# Designing a minibinder against the YfhG lipoprotein

The target was the YfhG lipoprotein from Paludibacterium, possibly a single domain of it. Its site combined loops bearing hydrophobic side chains and a lysine with the faces of neighbouring helices. All structures and binding outcomes here were computed, not measured.

Target sequence: MKLVRRLIGAGALSVLSGCALHGNNAPMVKMPELFCHNAEWALSGLRDSRVAFNSTKAVCAADRLKLAAQILAFSDNKSELAHARSLVDSVLNGTEVQRDVGLAGLATLLDRQLNERRRADERADKLGAQIRDQQARIDDLNAKIAALTALEQSMALKSVRKRSPGQ

Starting binder, 79 residues: SPKFTKKQEKKLEKAIKRLEKELKEAQKEGEQSYAMLLEFMIDALEDKDFPIFRKLYRQYGSANDLLKEILKVVKMLEA

Predicted complex (target, then binder):
Amino acid sequence: MKLVRRLIGAGALSVLSGCALHGNNAPMVKMPELFCHNAEWALSGLRDSRVAFNSTKAVCAADRLKLAAQILAFSDNKSELAHARSLVDSVLNGTEVQRDVGLAGLATLLDRQLNERRRADERADKLGAQIRDQQARIDDLNAKIAALTALEQSMALKSVRKRSPGQ
Amino acid sequence: SPKFTKKQEKKLEKAIKRLEKELKEAQKEGEQSYAMLLEFMIDALEDKDFPIFRKLYRQYGSANDLLKEILKVVKMLEA
């Protein structure tokens, strides 16, 4: 009979025992579910050249990766790139990438791009410093040449005046 | 079950009011995901369910300076 088969599935009685715990307190496992977009949506942000919203309000991983991707694509500002670094780090340290291969892949790609951008910026800074140093050396040498030239002209002029006007 | 002094209750109430102000701004600006997060965080603080508040912060709020400040208040209340 149907009742005997349902007794074999005694899990229904166990569920009823769990329900008694609900009567006194809200379930402690009731983590709110937010609506969150996926990696495809985050990538769609590259069609818009504007950085659309304040990073402090970027809640889901997709929001954070969208903003980070926009910064990487459209900004050369060191402060904004540091912000993109922070956004990607927060996603990599979060739980959403553990459940979503697309978000994990995008976060990893952006992480690699941020590291490569940092290394390129460091190399550019080193070259800039070398250029400034070389220009300073050139300026110093030119100043010394100009001083020696003026001294040589002054000495030659004194020699000519001493011999010529006496006549 | 929190055993809070009047001073601690006022600190918690002040933190909730800061979040409510931010929620109003988020709603005005149409920031739906942020507003929803703030609603959940306010509910957690009103219920003194600090484990839920910390989980929401870690998962969604870690880039937010206001929420980081509120988390410091929560940690002081738990000590």

Initially, the binder's second and third helices covered target Met31, Pro32, Leu34 and Val59. Binder Glu29 formed a salt bridge with target Lys57, and hydrogen bonds reached target Thr56, Arg64 and Thr95. Each round altered the parent sequence, meaning the best binder design up to that point.

Round 1. With p.Leu37Tyr and p.Asn64Pro, the design was predicted to bind more weakly than the parent sequence. Binder Leu37, in helix 2, had rested on target Val59, while the binder's loop residue Asn64 had hydrogen-bonded to the backbone of target Thr56. The variant could not be placed reliably; tyrosine's bulk or proline's inability to donate a hydrogen bond may have contributed.

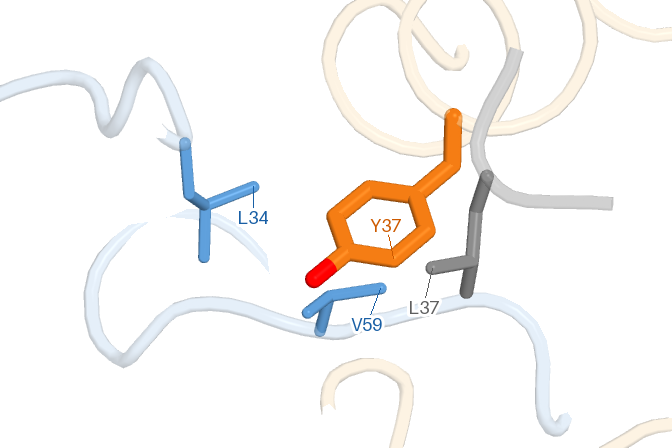
The p.Leu37Tyr change, with the old side chain in gray, the new one in orange, and target Leu34 and Val59 in blue. In every panel, a dashed line is a polar contact in that particular model; the description keeps to bonds found in a majority of the models.

Round 2. The helix 3 changes p.Leu56Gln and p.Gln59Val gave a poorer predicted binder, with an uncertain position on the target. Binder Leu56 had lain against target Met31 and Pro32, and binder Gln59 had hydrogen-bonded to target Thr95. Making the hydrophobic contact polar and the polar contact hydrophobic plausibly mismatched both surfaces.

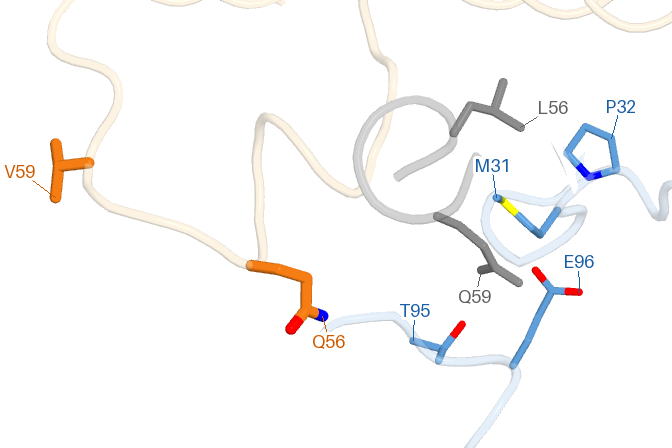
The p.Leu56Gln and p.Gln59Val changes, overlaid on the earlier pose near target Met31, Pro32, Thr95 and Glu96.

Round 3. A variant carrying p.Tyr34Phe and p.Asn64Glu was predicted to bind more weakly. Tyr34, in binder helix 2, had contacted target Lys57 and Val59. Phenylalanine kept the ring without its hydroxyl, while glutamate removed the amide that may have supplied the bond to target Thr56. No dependable pose emerged to show which mattered.

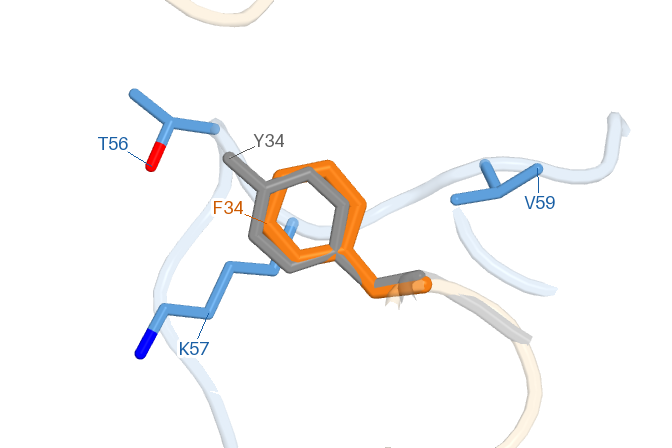
The p.Tyr34Phe change, superimposed on the earlier pose beside target Thr56, Lys57 and Val59.

Round 4. Combining p.Leu37Ile with p.Ala63Lys produced a poorer predicted binder whose placement was unresolved. The binder's loop residue Ala63 had only grazed target Ser55, Thr56, Arg64 and Leu87. Lysine may have been repelled by that arginine, or isoleucine, which branches nearer the backbone than leucine, may have fitted target Val59 less well.

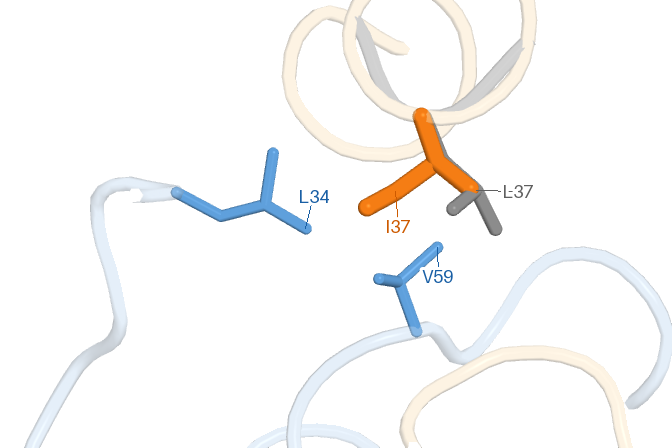
The p.Leu37Ile change, set on the earlier pose with target Leu34 and Val59.

Round 5. With p.Met36Glu and p.Leu56Tyr, the design was predicted to bind more tightly and became the parent sequence. In binder helix 2, Glu36 kept methionine's contact with target Leu34 and added a hydrogen bond to the backbone of target Phe35. Binder Tyr56 still lay against target Met31 and now hydrogen-bonded to the backbone of target Pro32. The pose shifted, and binder Ser62 lost its bond to target Arg64. Both new side chains paired packing with backbone bonding, which probably suited this target loop, although their contributions could not be separated.

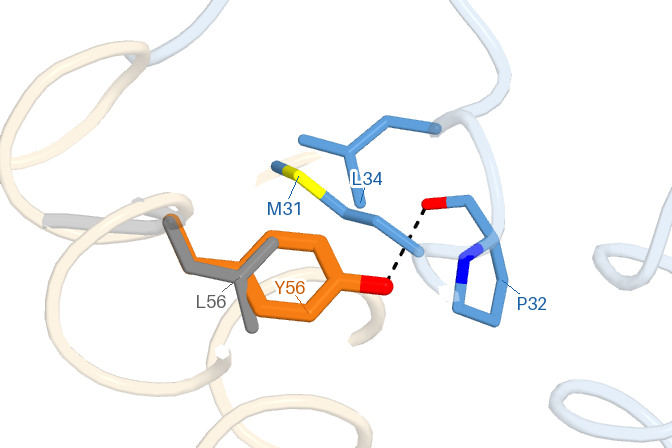
The p.Leu56Tyr change near target Met31, Pro32 and Leu34, with the old binder overlaid on the new pose.

Round 6. The pair p.Leu37Ile and p.Asp43Trp made a much poorer predicted binder, with no reliable pose. In binder helix 2, Leu37 had touched target Leu34 and Val59, whereas Asp43 had no lasting target contact. This second setback with isoleucine suggested that leucine's shape mattered, but the bulky tryptophan could also have been responsible.

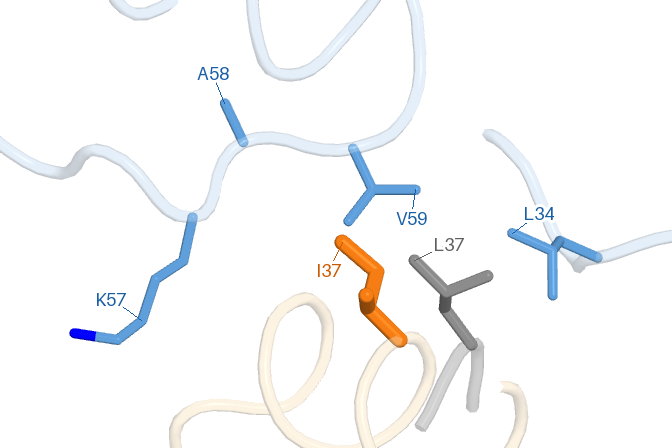
The p.Leu37Ile change, placed on the earlier pose among target Leu34, Lys57, Ala58 and Val59.

Round 7. After p.Phe40Arg and p.Tyr60Leu, the design was predicted to bind more weakly. Phe40, in binder helix 2, had covered target Pro32 and Leu34. Tyr60, in binder helix 3, had met target Leu34 and Val59 and bonded through its backbone to target Arg64. The new arrangement was uncertain, but replacing two rings with a charged and a smaller side chain probably disrupted the hydrophobic centre.

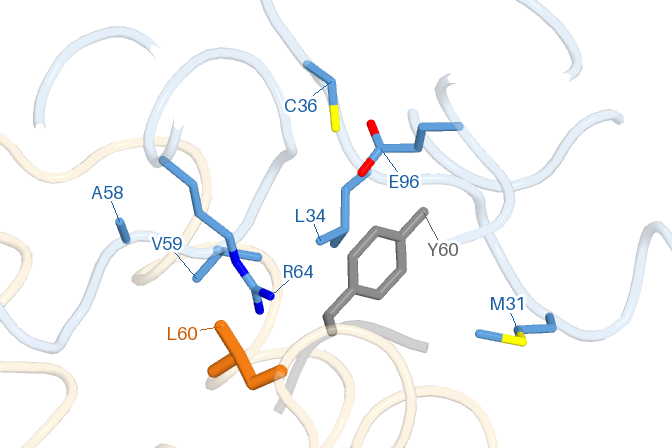
The p.Tyr60Leu change on the earlier pose, with target residues including Leu34, Val59 and Arg64.

Round 8. A poorer predicted binder resulted from p.Tyr34Glu and p.Ile42Phe, both in helix 2. Glutamate could in principle pair with target Lys57, but it removed the ring that had lain against that lysine and target Val59. Binder Ile42 had no consistent target contact, so its replacement may have disturbed the binder's own packing. The modelled complex was too uncertain to settle this.

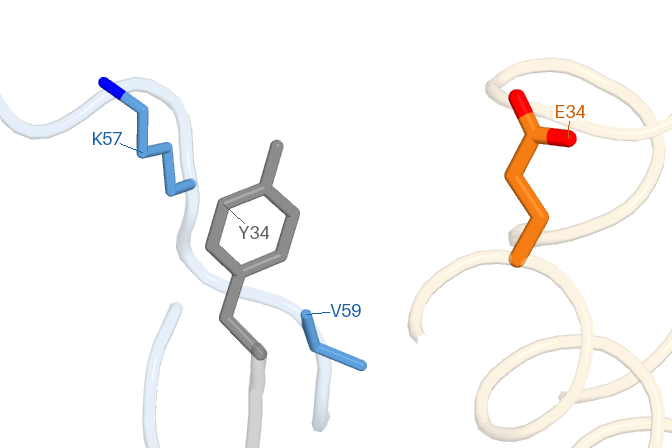
The p.Tyr34Glu change, overlaid on the earlier pose next to target Lys57 and Val59.

Round 9. With p.Glu36Ala alone, the design was predicted to bind far more weakly and could not be positioned with confidence. Alanine presumably could neither maintain the packing against target Leu34 nor replace the bond to the backbone of target Phe35. This single change showed that the parent sequence depended on its Glu36 side chain.

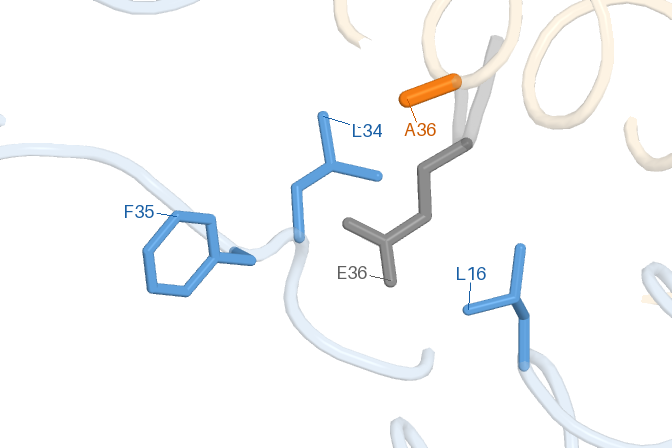
The p.Glu36Ala change, set on the earlier pose with target Leu16, Leu34 and Phe35.

Round 10. The loop changes p.Glu31Asp and p.Ser62Asn yielded a better predicted binder, and both were carried forward. Neither old residue had held a steady target contact in the parent sequence. Binder Asp31 now brushed target Lys57, while binder Asn62 hydrogen-bonded to target Arg64. Asparagine's longer reach may have restored the link lost in round 5, but neither change was tested alone.

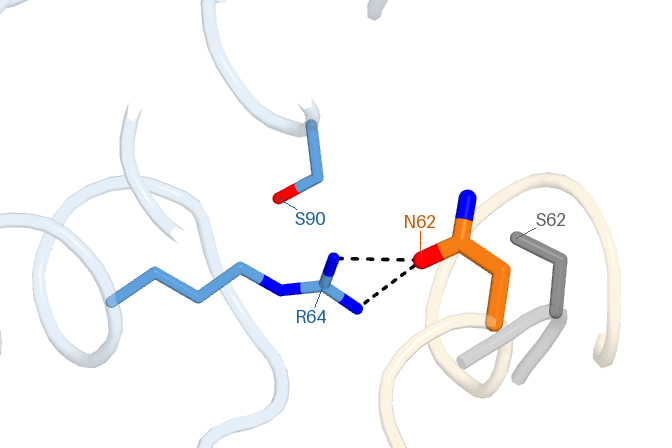
The p.Ser62Asn change beside target Arg64 and Ser90.

Round 11. The p.Ala63Phe variant was predicted to bind more tightly and became the parent sequence. Where alanine had scarcely reached the target, the ring settled against target Arg64, His83, Ser86, Leu87 and Ser90. Binder Glu36 also gained packing with target Phe35, as did binder Tyr60 with target Cys60. The gain belonged to this one change, probably because phenylalanine filled open space against the target's helices.

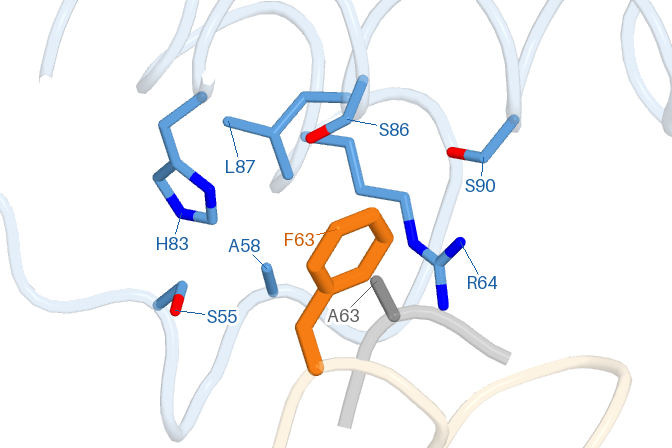
The p.Ala63Phe change among target residues including Arg64, His83, Ser86, Leu87 and Ser90.

Round 12. Together, p.Glu22Gln and p.Ser33Gly gave a much poorer predicted binder. Position 22, in binder helix 1, merely traded a glancing contact with target Thr56 for one with target Lys57. Ser33, in binder helix 2, had bonded to the backbone of target Phe35, and glycine still did so through its own backbone. Elsewhere, binder Tyr56 lost its bond to target Pro32, and binder Tyr60 left target Cys60. Glycine may have loosened the helix, since the local contacts hardly explained so large a drop.

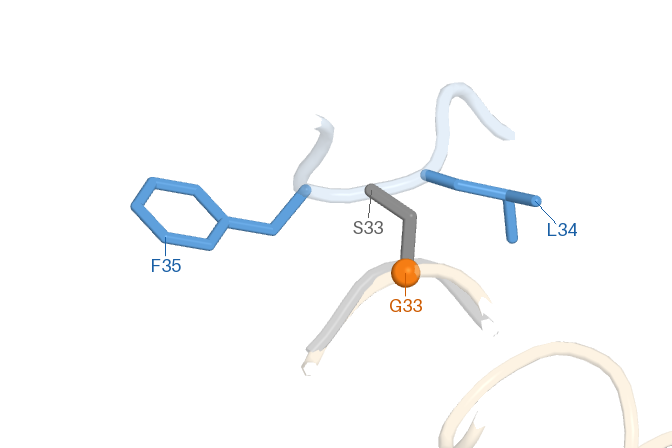
The p.Ser33Gly change near target Leu34 and Phe35, with the old binder superimposed on the new pose.

Round 13. The design with p.Phe40Val and p.Phe63Tyr was predicted to bind more weakly. Binder Val40 touched target Met31 in place of Pro32 and Leu34, and binder Lys55 lost its contact with that methionine. Binder Tyr63 kept the ring's packing, reached target Ala58 and added hydrogen bonds to target Ser55 and Ser86. Binder Asp43 and Glu46 also gained salt bridges to target Arg6 and Arg5, respectively. These additions may have failed to offset the lost ring at binder position 40, though a cost from tyrosine could not be excluded.

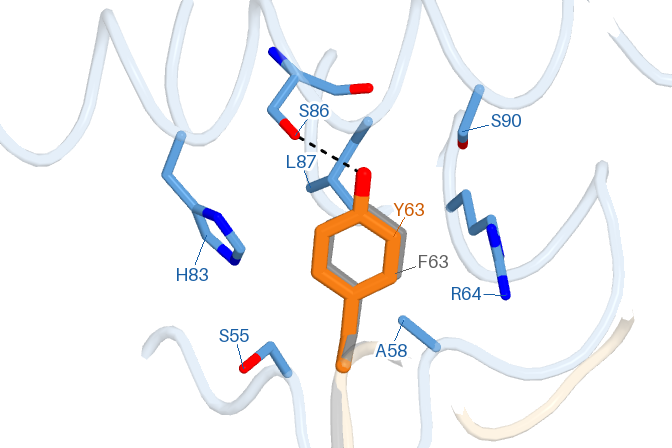
The p.Phe63Tyr change near target Ser55, Arg64, His83 and Ser86, with the old binder laid over the new pose.

Round 14. Introducing p.Asp31Leu and p.Tyr56Leu made a poorer predicted binder. Binder Leu31 lay against target Lys57, as aspartate by then had, but offered no complementary charge. Binder Leu56 retained contact with target Met31 but lacked the hydrogen bond to the backbone of target Pro32. Either loss of polarity could have accounted for the result.

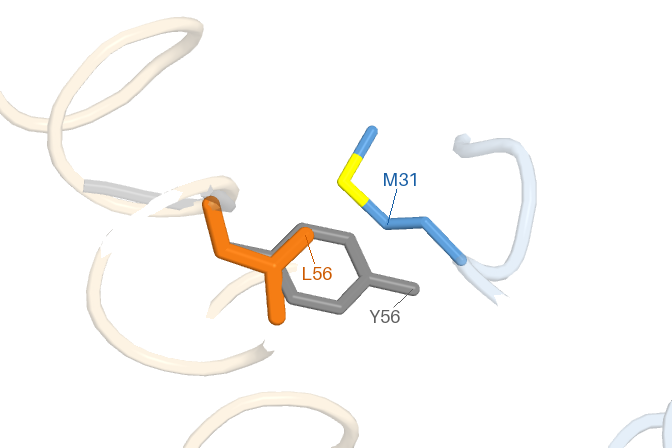
The p.Tyr56Leu change beside target Met31, with the old binder overlaid on the new pose.

Round 15. With p.Tyr34Ile and p.Tyr56Met, the design was predicted to bind far more weakly. No trustworthy pose was obtained. Isoleucine probably covered target Lys57 and Val59 less well than a flat ring, and methionine had no hydroxyl to offer the backbone of target Pro32.

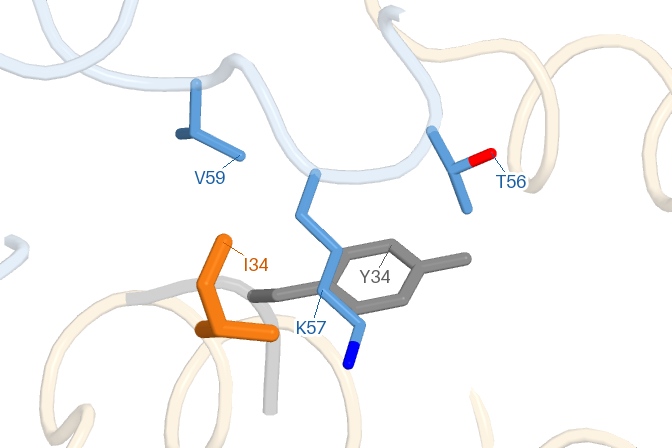
The p.Tyr34Ile change with target Thr56, Lys57 and Val59.

Round 16. The changes p.Tyr56Ala and p.Phe63Asp led to a poorer predicted binder. Binder Ala56 still touched target Met31 but made no bond to target Pro32. Binder Asp63 contacted target Ala58, His83 and Leu87 and hydrogen-bonded to the histidine, but gave up the packing against target Arg64, Ser86 and Ser90. Binder Phe40 exchanged target Leu34 for Met31, and binder Ile52 reached target Val29, while the salt bridge to target Lys57 and the bond to target Thr56 disappeared. Removing both rings apparently unsettled the wider interface.

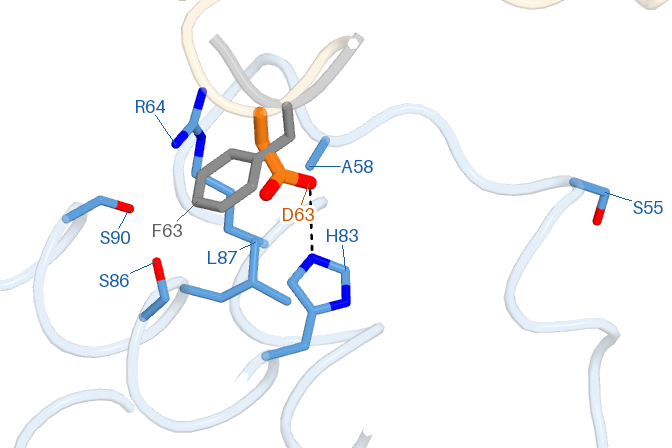
The p.Phe63Asp change among target residues including Ala58, Arg64, His83 and Leu87.

The best design overall came from round 11 and carried p.Glu31Asp, p.Met36Glu, p.Leu56Tyr, p.Ser62Asn and p.Ala63Phe. It was predicted to bind far more tightly than the starting binder, with a confidently modelled interface.

Final binder: SPKFTKKQEKKLEKAIKRLEKELKEAQKEGDQSYAELLEFMIDALEDKDFPIFRKYYRQYGNFNDLLKEILKVVKMLEA

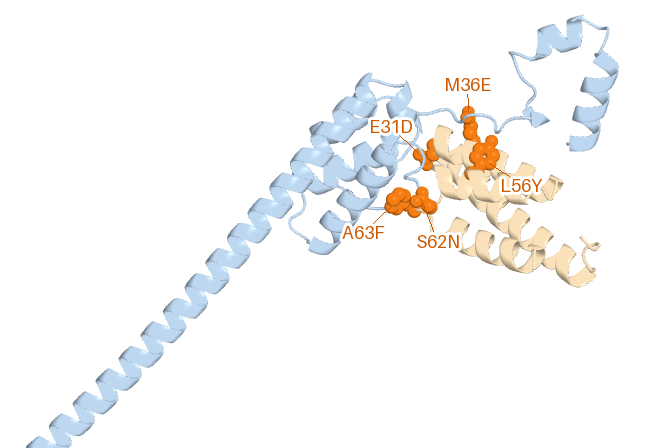
The whole final complex, with the target in pale blue, the binder in pale orange and side chains differing from the start as orange spheres.

For this target, the predictions favored a hydrophobic centre of binder Tyr34, Leu37, Phe40 and Tyr60 spread over target Pro32, Leu34 and Val59. Beside it, they favored side chains able both to pack and to hydrogen-bond to the target's loop backbone, namely binder Glu36 and Tyr56, along with phenylalanine at binder position 63 against the target's helices. The preferred rim was polar, with binder Glu29 and Asp31 at target Lys57, binder Asn62 at target Arg64, and binder Asn64 at target Thr56.

Only binder Glu36 and Phe63 were supported by isolated changes; the other preferences were inferred from paired changes or modelled contacts. Within those limits, the predictions argued against alanine at binder position 36, glycine at 33, isoleucine or tyrosine at 37, a charge at 63, and replacing the interface's aromatic rings with smaller or charged side chains, even when new polar contacts appeared.